The binder covered a mostly helical face of a WXG100 family type VII secretion target from Propioniciclava, where aliphatic and aromatic side chains lie among charged ones. It was a 72-residue minibinder of two helices joined by a loop.

Target sequence: RKGPPGIINEQAKEHPLMSGMVGMDIAGVRQLSKLMLTKADEIDNAAKQITKQLNSVKWVGNDAQRFRNDWNGRHAAALRNVCDELRTAGKQAAKDADEQEKASA

Starting binder: NKEKEREERRKERYKRLASIEKSQGDLEEFLSPVIEDNDGANEEIFKQLRKLIDILEEIREPREAHLESLDD

Predicted structure:
Amino acid sequence: RKGPPGIINEQAKEHPLMSGMVGMDIAGVRQLSKLMLTKADEIDNAAKQITKQLNSVKWVGNDAQRFRNDWNGRHAAALRNVCDELRTAGKQAAKDADEQEKASA
Amino acid sequence: NKEKEREERRKERYKRLASIEKSQGDLEEFLSPVIEDNDGANEEIFKQLRKLIDILEEIREPREAHLESLDD
């Protein structure tokens, strides 16, 4: 395994550049886009299941009522917002990767 | 002007990812005490809550890596 000849000095845009590092990997950004979209669906499904189970299980008492109130009044909506944010971010990451690929060609 | 539009979308993406982290923190604080105090009667609900926490943790590292790549 030989080191790239430009490790030390040639990355004029390299290590100190940061923008030249492989962190802006088009394939990696596409993978991240897919991950965010997939996880948004999983979160959406889990939140829906929790809401359904809260409506049907025999969980009674002060703690159960407080959890239902907070879940239905606040956290279920927060999770829908998280899903929307993840879906938007994932779609924009895919678009950024497409534009970056076009600019690099 | 495409370059300006791409830059603005990257800034929006930063804001959206930060909003997700805030919501994640709020949910983890909400869920932690309930999971600890639960008995067996609501085990299915807490199973789903733990799954939700795991999903949120799973996306944490990819979000942080993506934000750092945008700072370049």

All structures and binding effects described here were predicted by computation, and none was measured. Each variant was compared with its parent, the best design up to that point. Residues belong to the binder unless marked as the target's.

## Variant 1: R63->L

With R63->L in place, predicted binding was stronger than for the starting design. R63, late in helix 2, had no stable contact, whereas leucine grazed target L32. A nonpolar side chain probably suited that neighbor better, though contacts also changed elsewhere, with F30 gaining target W71. This variant became the parent.

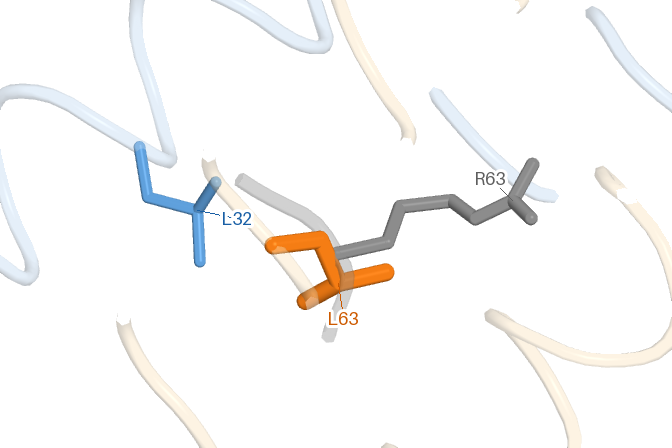
R63->L near target L32, with the old side chain gray, the new one orange and the target residue blue. Here and below, any dashes link polar atoms that lie close in one sampled model; only those that persist from model to model count as bonds in the text.

## Variant 2: R9->K

R9->K neither raised nor lowered the computed affinity appreciably. In helix 1, arginine had brushed target Q92 and D96, and lysine brushed only the latter. Keeping the charge at so light a contact apparently changed little, and the parent was retained.

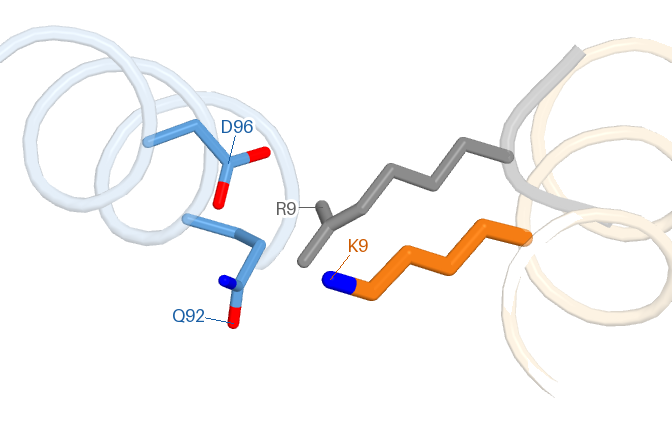
R9->K with target Q92 and D96.

## Variant 3: S23->F/L49->M

After S23->F/L49->M, modelled binding was reduced. In helix 1, phenylalanine lay against target A78, L79 and V82, a patch serine had hardly reached, but nearby L27 lost target H75 and L79. In helix 2, methionine kept leucine's partners, target I50, F67 and W71. The ring may have displaced L27, but neither substitution was tested alone, and both were dropped.

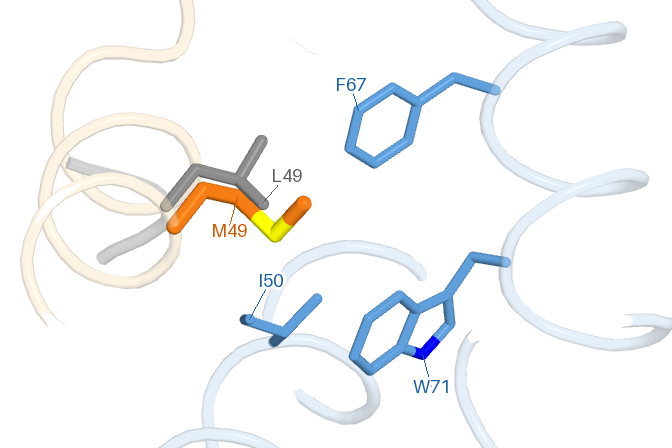
L49->M with target I50, F67 and W71.

## Variant 4: V34->L

V34->L was predicted to favor complex formation relative to the parent. Valine, late in helix 1, had contacted target F67, and the longer leucine reached target W59 as well. Spanning both aromatic rings probably buried more nonpolar surface. L34 was carried forward.

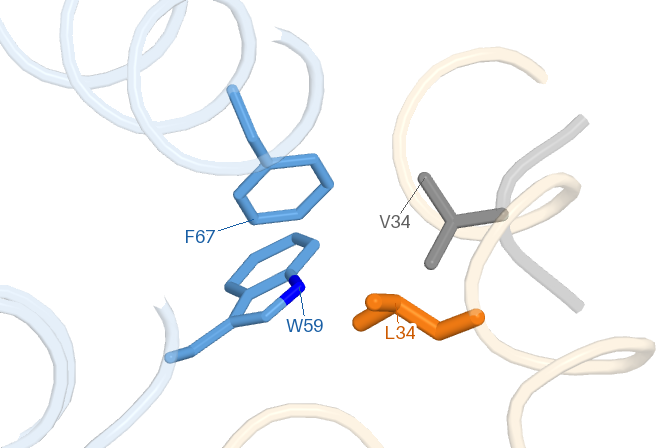
V34->L with target W59 and F67.

## Variant 5: R9->F/L56->R

The sequence containing R9->F/L56->R was predicted to bind far more loosely. F9 still met target D96 but could not make the salt bridge that R9 formed in this parent. In helix 2, R56 gave up leucine's packing against target I43. Either loss could have contributed, and the pair was discarded.

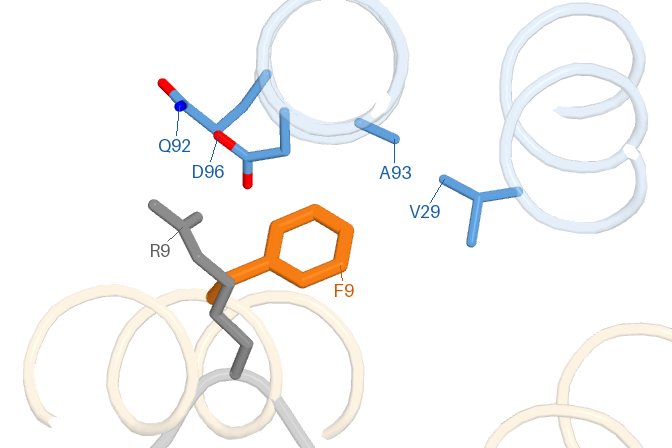
R9->F with target V29, Q92, A93 and D96.

## Variant 6: L63->I

With L63->I in place, computed binding was weaker than for the parent. The side chain's contact moved from target L32 to target M36. Both isomers are hydrophobic, so the cost may have come from branching nearer the helix backbone. L63 stayed.

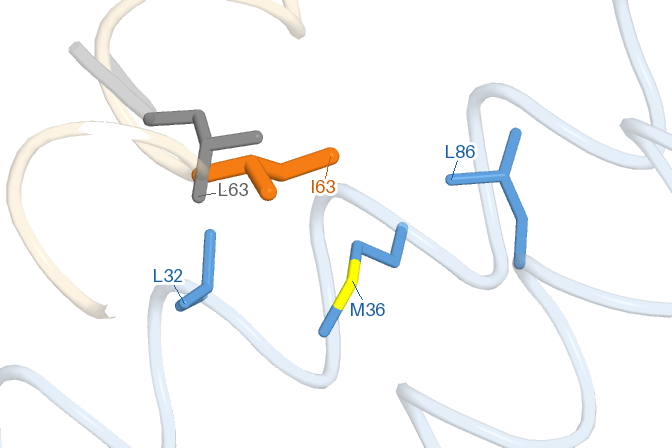
L63->I with target L32, M36 and L86.

## Variant 7: I45->N/S69->F

I45->N/S69->F lowered the predicted affinity sharply and was not kept. Early in helix 2, I45 had rested on target Q53, L54 and F67, while S69 at the far end had no regular partner. The variant could not be placed reliably on the target, so lost hydrophobic packing at position 45 is only a possible explanation.

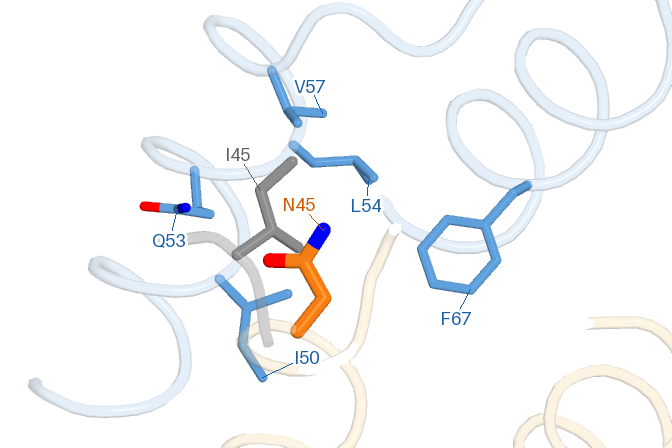
I45->N with target I50, Q53, L54, V57 and F67.

## Variant 8: L27->T/I55->M

Modelled binding after L27->T/I55->M was greatly reduced. In helix 1, threonine retained leucine's contact with target L79 but offered less nonpolar surface. In helix 2, methionine kept target E42 and I43 but lost target K39. These modest changes did not clearly explain so large a drop. The parent stood.

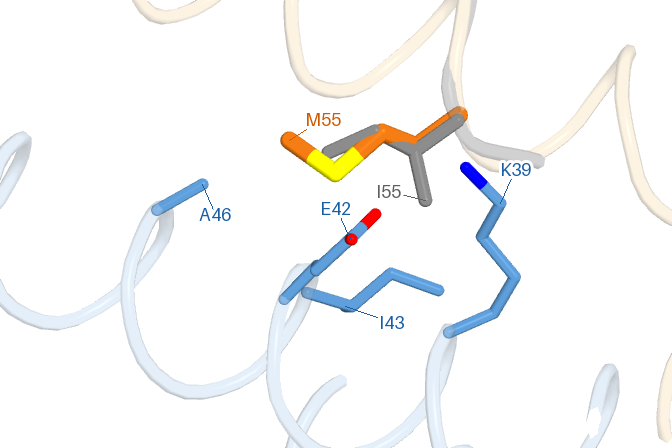
I55->M with target K39, E42, I43 and A46.

## Variant 9: R9->T/D26->R

In the predictions, R9->T/D26->R strongly disfavored complex formation. Helix 1 lost its salt bridges from R9 to target D96 and from D26 to target R74. T9 only skimmed the aspartate, and R26 put a positive charge beside the target's arginine. Poorer charge pairing was the likely cause, and neither substitution was kept.

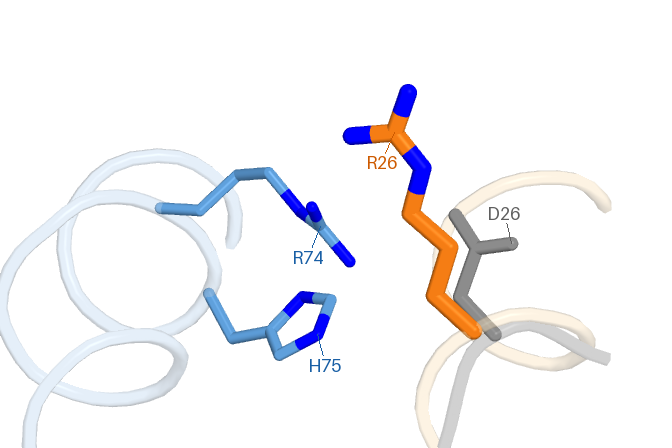
D26->R with target R74 and H75.

## Variant 10: D71->E

The D71->E sequence was expected to bind about as tightly as the parent, which was retained. Neither acid held a contact from this position near the C terminus, consistent with the lack of effect.

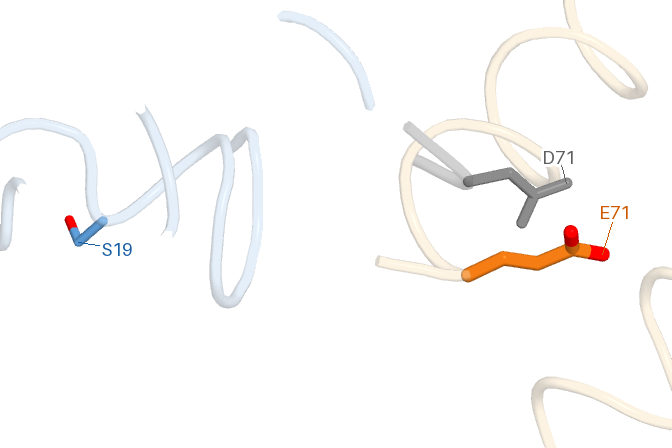
D71->E with target S19.

## Variant 11: E58->F/L70->V

With E58->F/L70->V, both in helix 2, predicted binding was weaker. Phenylalanine lay against target L35 and K39 and removed a like charge near target E42, but sacrificed the salt bridge to target K39. Position 70 had no lasting contact either way, so the lost bridge was the likelier cause. Both were dropped.

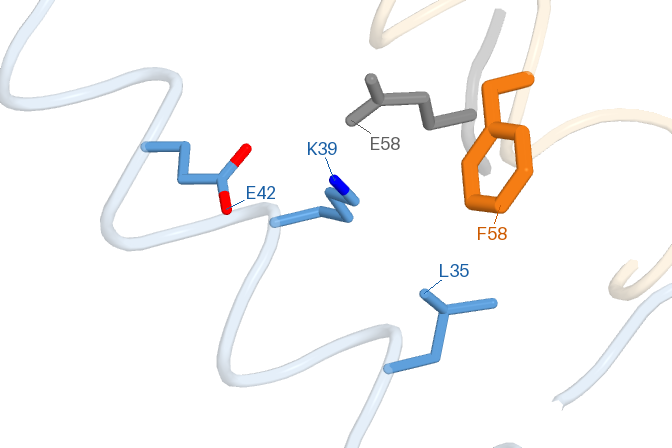
E58->F with target L35, K39 and E42.

## Variant 12: D37->N

D37->N left the computed affinity about where it was. The loop aspartate had only grazed target W59, and asparagine made no persistent contact, suggesting there was little to lose. The parent was unchanged.

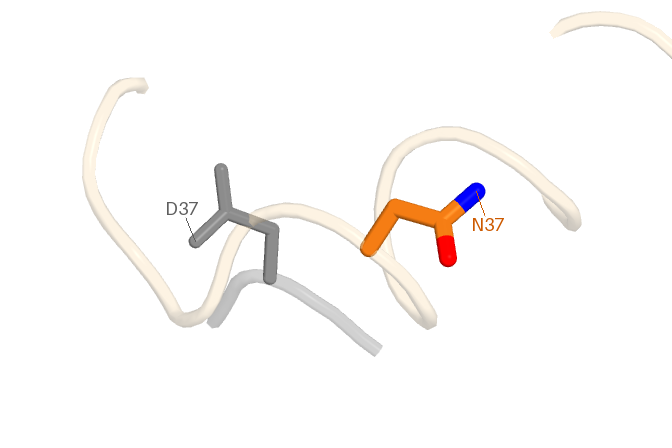
D37->N, with the old binder laid onto the new pose and no target residue close enough to draw.

## Variant 13: E44->H/I59->V

After E44->H/I59->V, modelled binding was essentially unchanged. In helix 2, histidine settled against target Q53, which glutamate had touched lightly. Valine kept isoleucine's contacts with target K39 and L86 and added target M36. The added contacts brought no evident net benefit, and the pair was not adopted.

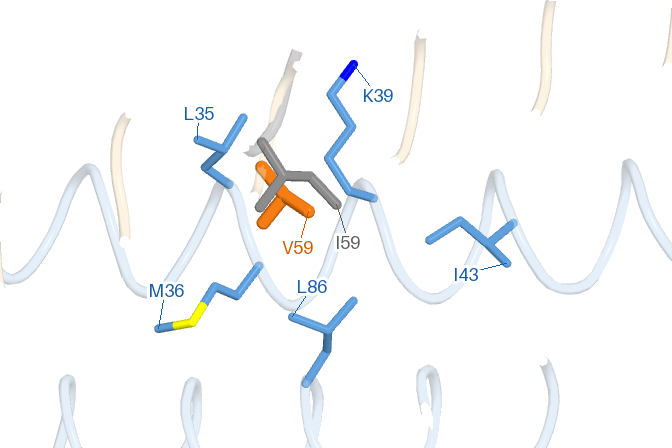
I59->V with target L35, M36, K39, I43 and L86.

## Variant 14: L34->I/D71->Y

L34->I/D71->Y was predicted to disfavor complex formation strongly. Like the original valine, isoleucine contacted target F67 without reaching target W59. The binder also shifted, and F30 lost target W71. Position 71 still had no stable partner, which pointed to side-chain shape at 34 without proving it. The parent was kept.

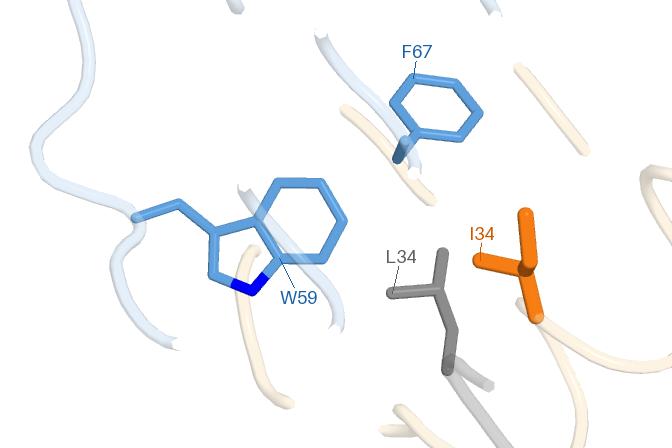
L34->I with target W59 and F67.

## Variant 15: S19->K/A41->K

The sequence containing S19->K/A41->K bound more tightly in the model. In helix 1, serine had scarcely reached target V82 and E85, whereas lysine formed a salt bridge with target E85 and a hydrogen bond to target N81. In the loop, alanine's glancing contacts with target V57 and K58 gave way to lysine lying against target W59. Either long side chain may have helped, and both were carried forward.

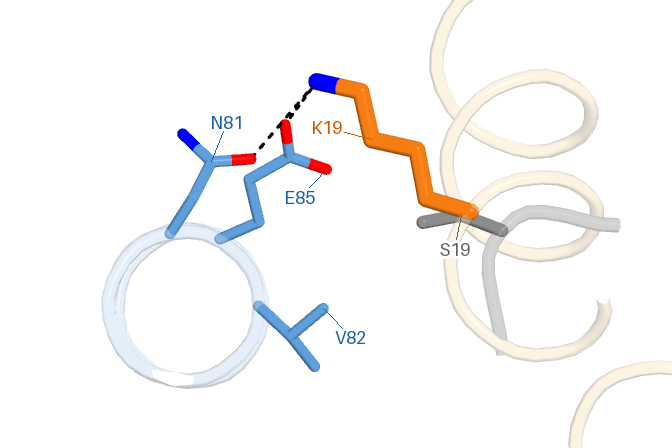
S19->K with target N81, V82 and E85.

## Variant 16: I45->T/L52->E

With I45->T/L52->E in helix 2, predicted binding was stronger than for the parent. Threonine kept target L54 but lost the packing and backbone hydrogen bond with target Q53. Glutamate retained leucine's contacts with target I43, A46 and L79, lost target I50 and W71, and hydrogen-bonded to the backbone of target A47.

Elsewhere, R16, I20 and K41 gained packing, while R9 lost its salt bridge. A charge among nonpolar residues is usually costly, so the new bond and these adjustments offered only a partial explanation. The variant became the parent.

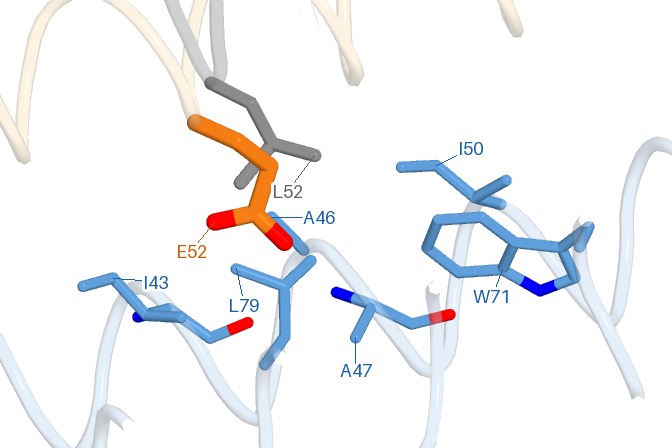
L52->E with target I43, A46, A47, I50, W71 and L79.

## Variant 17: T45->A/I59->V

T45->A/I59->V lowered the computed affinity and was not kept. Alanine still met target L54, and valine added target L35 to isoleucine's contacts, but L34 lost target W59 and K41 lost target V57. Since I59->V had earlier been part of a neutral pair, the smaller residue at 45 may have loosened packing around the loop.

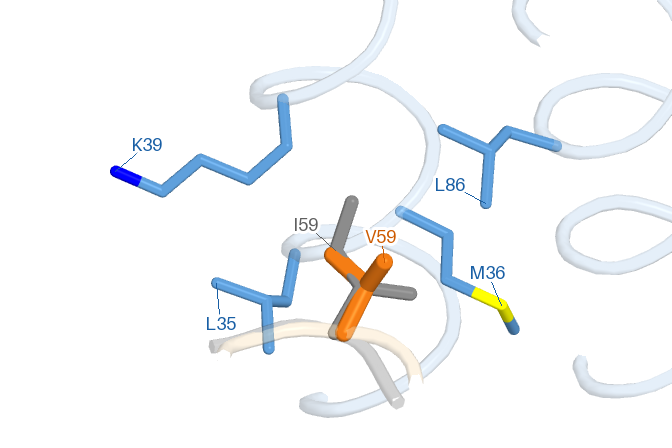
I59->V with target L35, M36, K39 and L86.

## The resulting design

Variant 16 was the best overall, with far better predicted binding than the start. It carried S19->K/V34->L/A41->K/I45->T/L52->E/R63->L.

Final binder: NKEKEREERRKERYKRLAKIEKSQGDLEEFLSPLIEDNDGKNEETFKQLRKEIDILEEIREPLEAHLESLDD

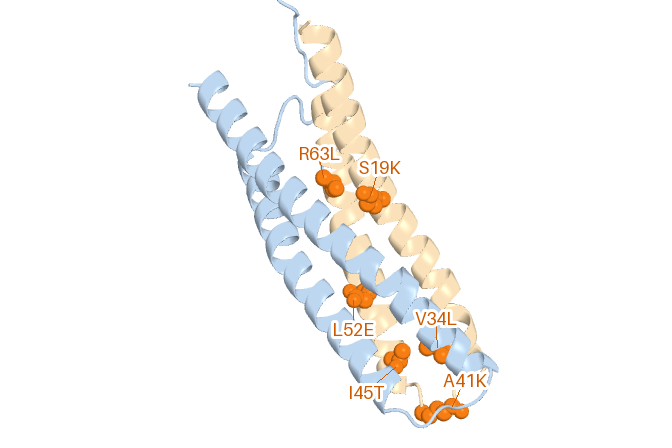
The final complex, with the target pale blue, the binder pale orange and side chains that differ from the start as orange spheres.

The predictions favored leucine at 34, spanning target W59 and F67, and at 63, near target L32 and M36. Only these gains were isolated by single substitutions. Further nonpolar packing came from F30 on the target's aromatic patch and from I20, L27, L49, I55, L56 and I59.

Around that core, the favored design paired opposite charges: R13 with target D96, R16 and K19 with target E85, D26 with target R74, and E58 with target K39. Lysines at 19 and 41 were favored together, as were threonine at 45 and glutamate at 52.

The predictions argued against isoleucine at 63 and beta-branched residues at 34. On the less certain evidence of paired substitutions, they also disfavored arginine at 26 or 56, phenylalanine at 23 or 58, asparagine or alanine at 45, and threonine at 27 with methionine at 55.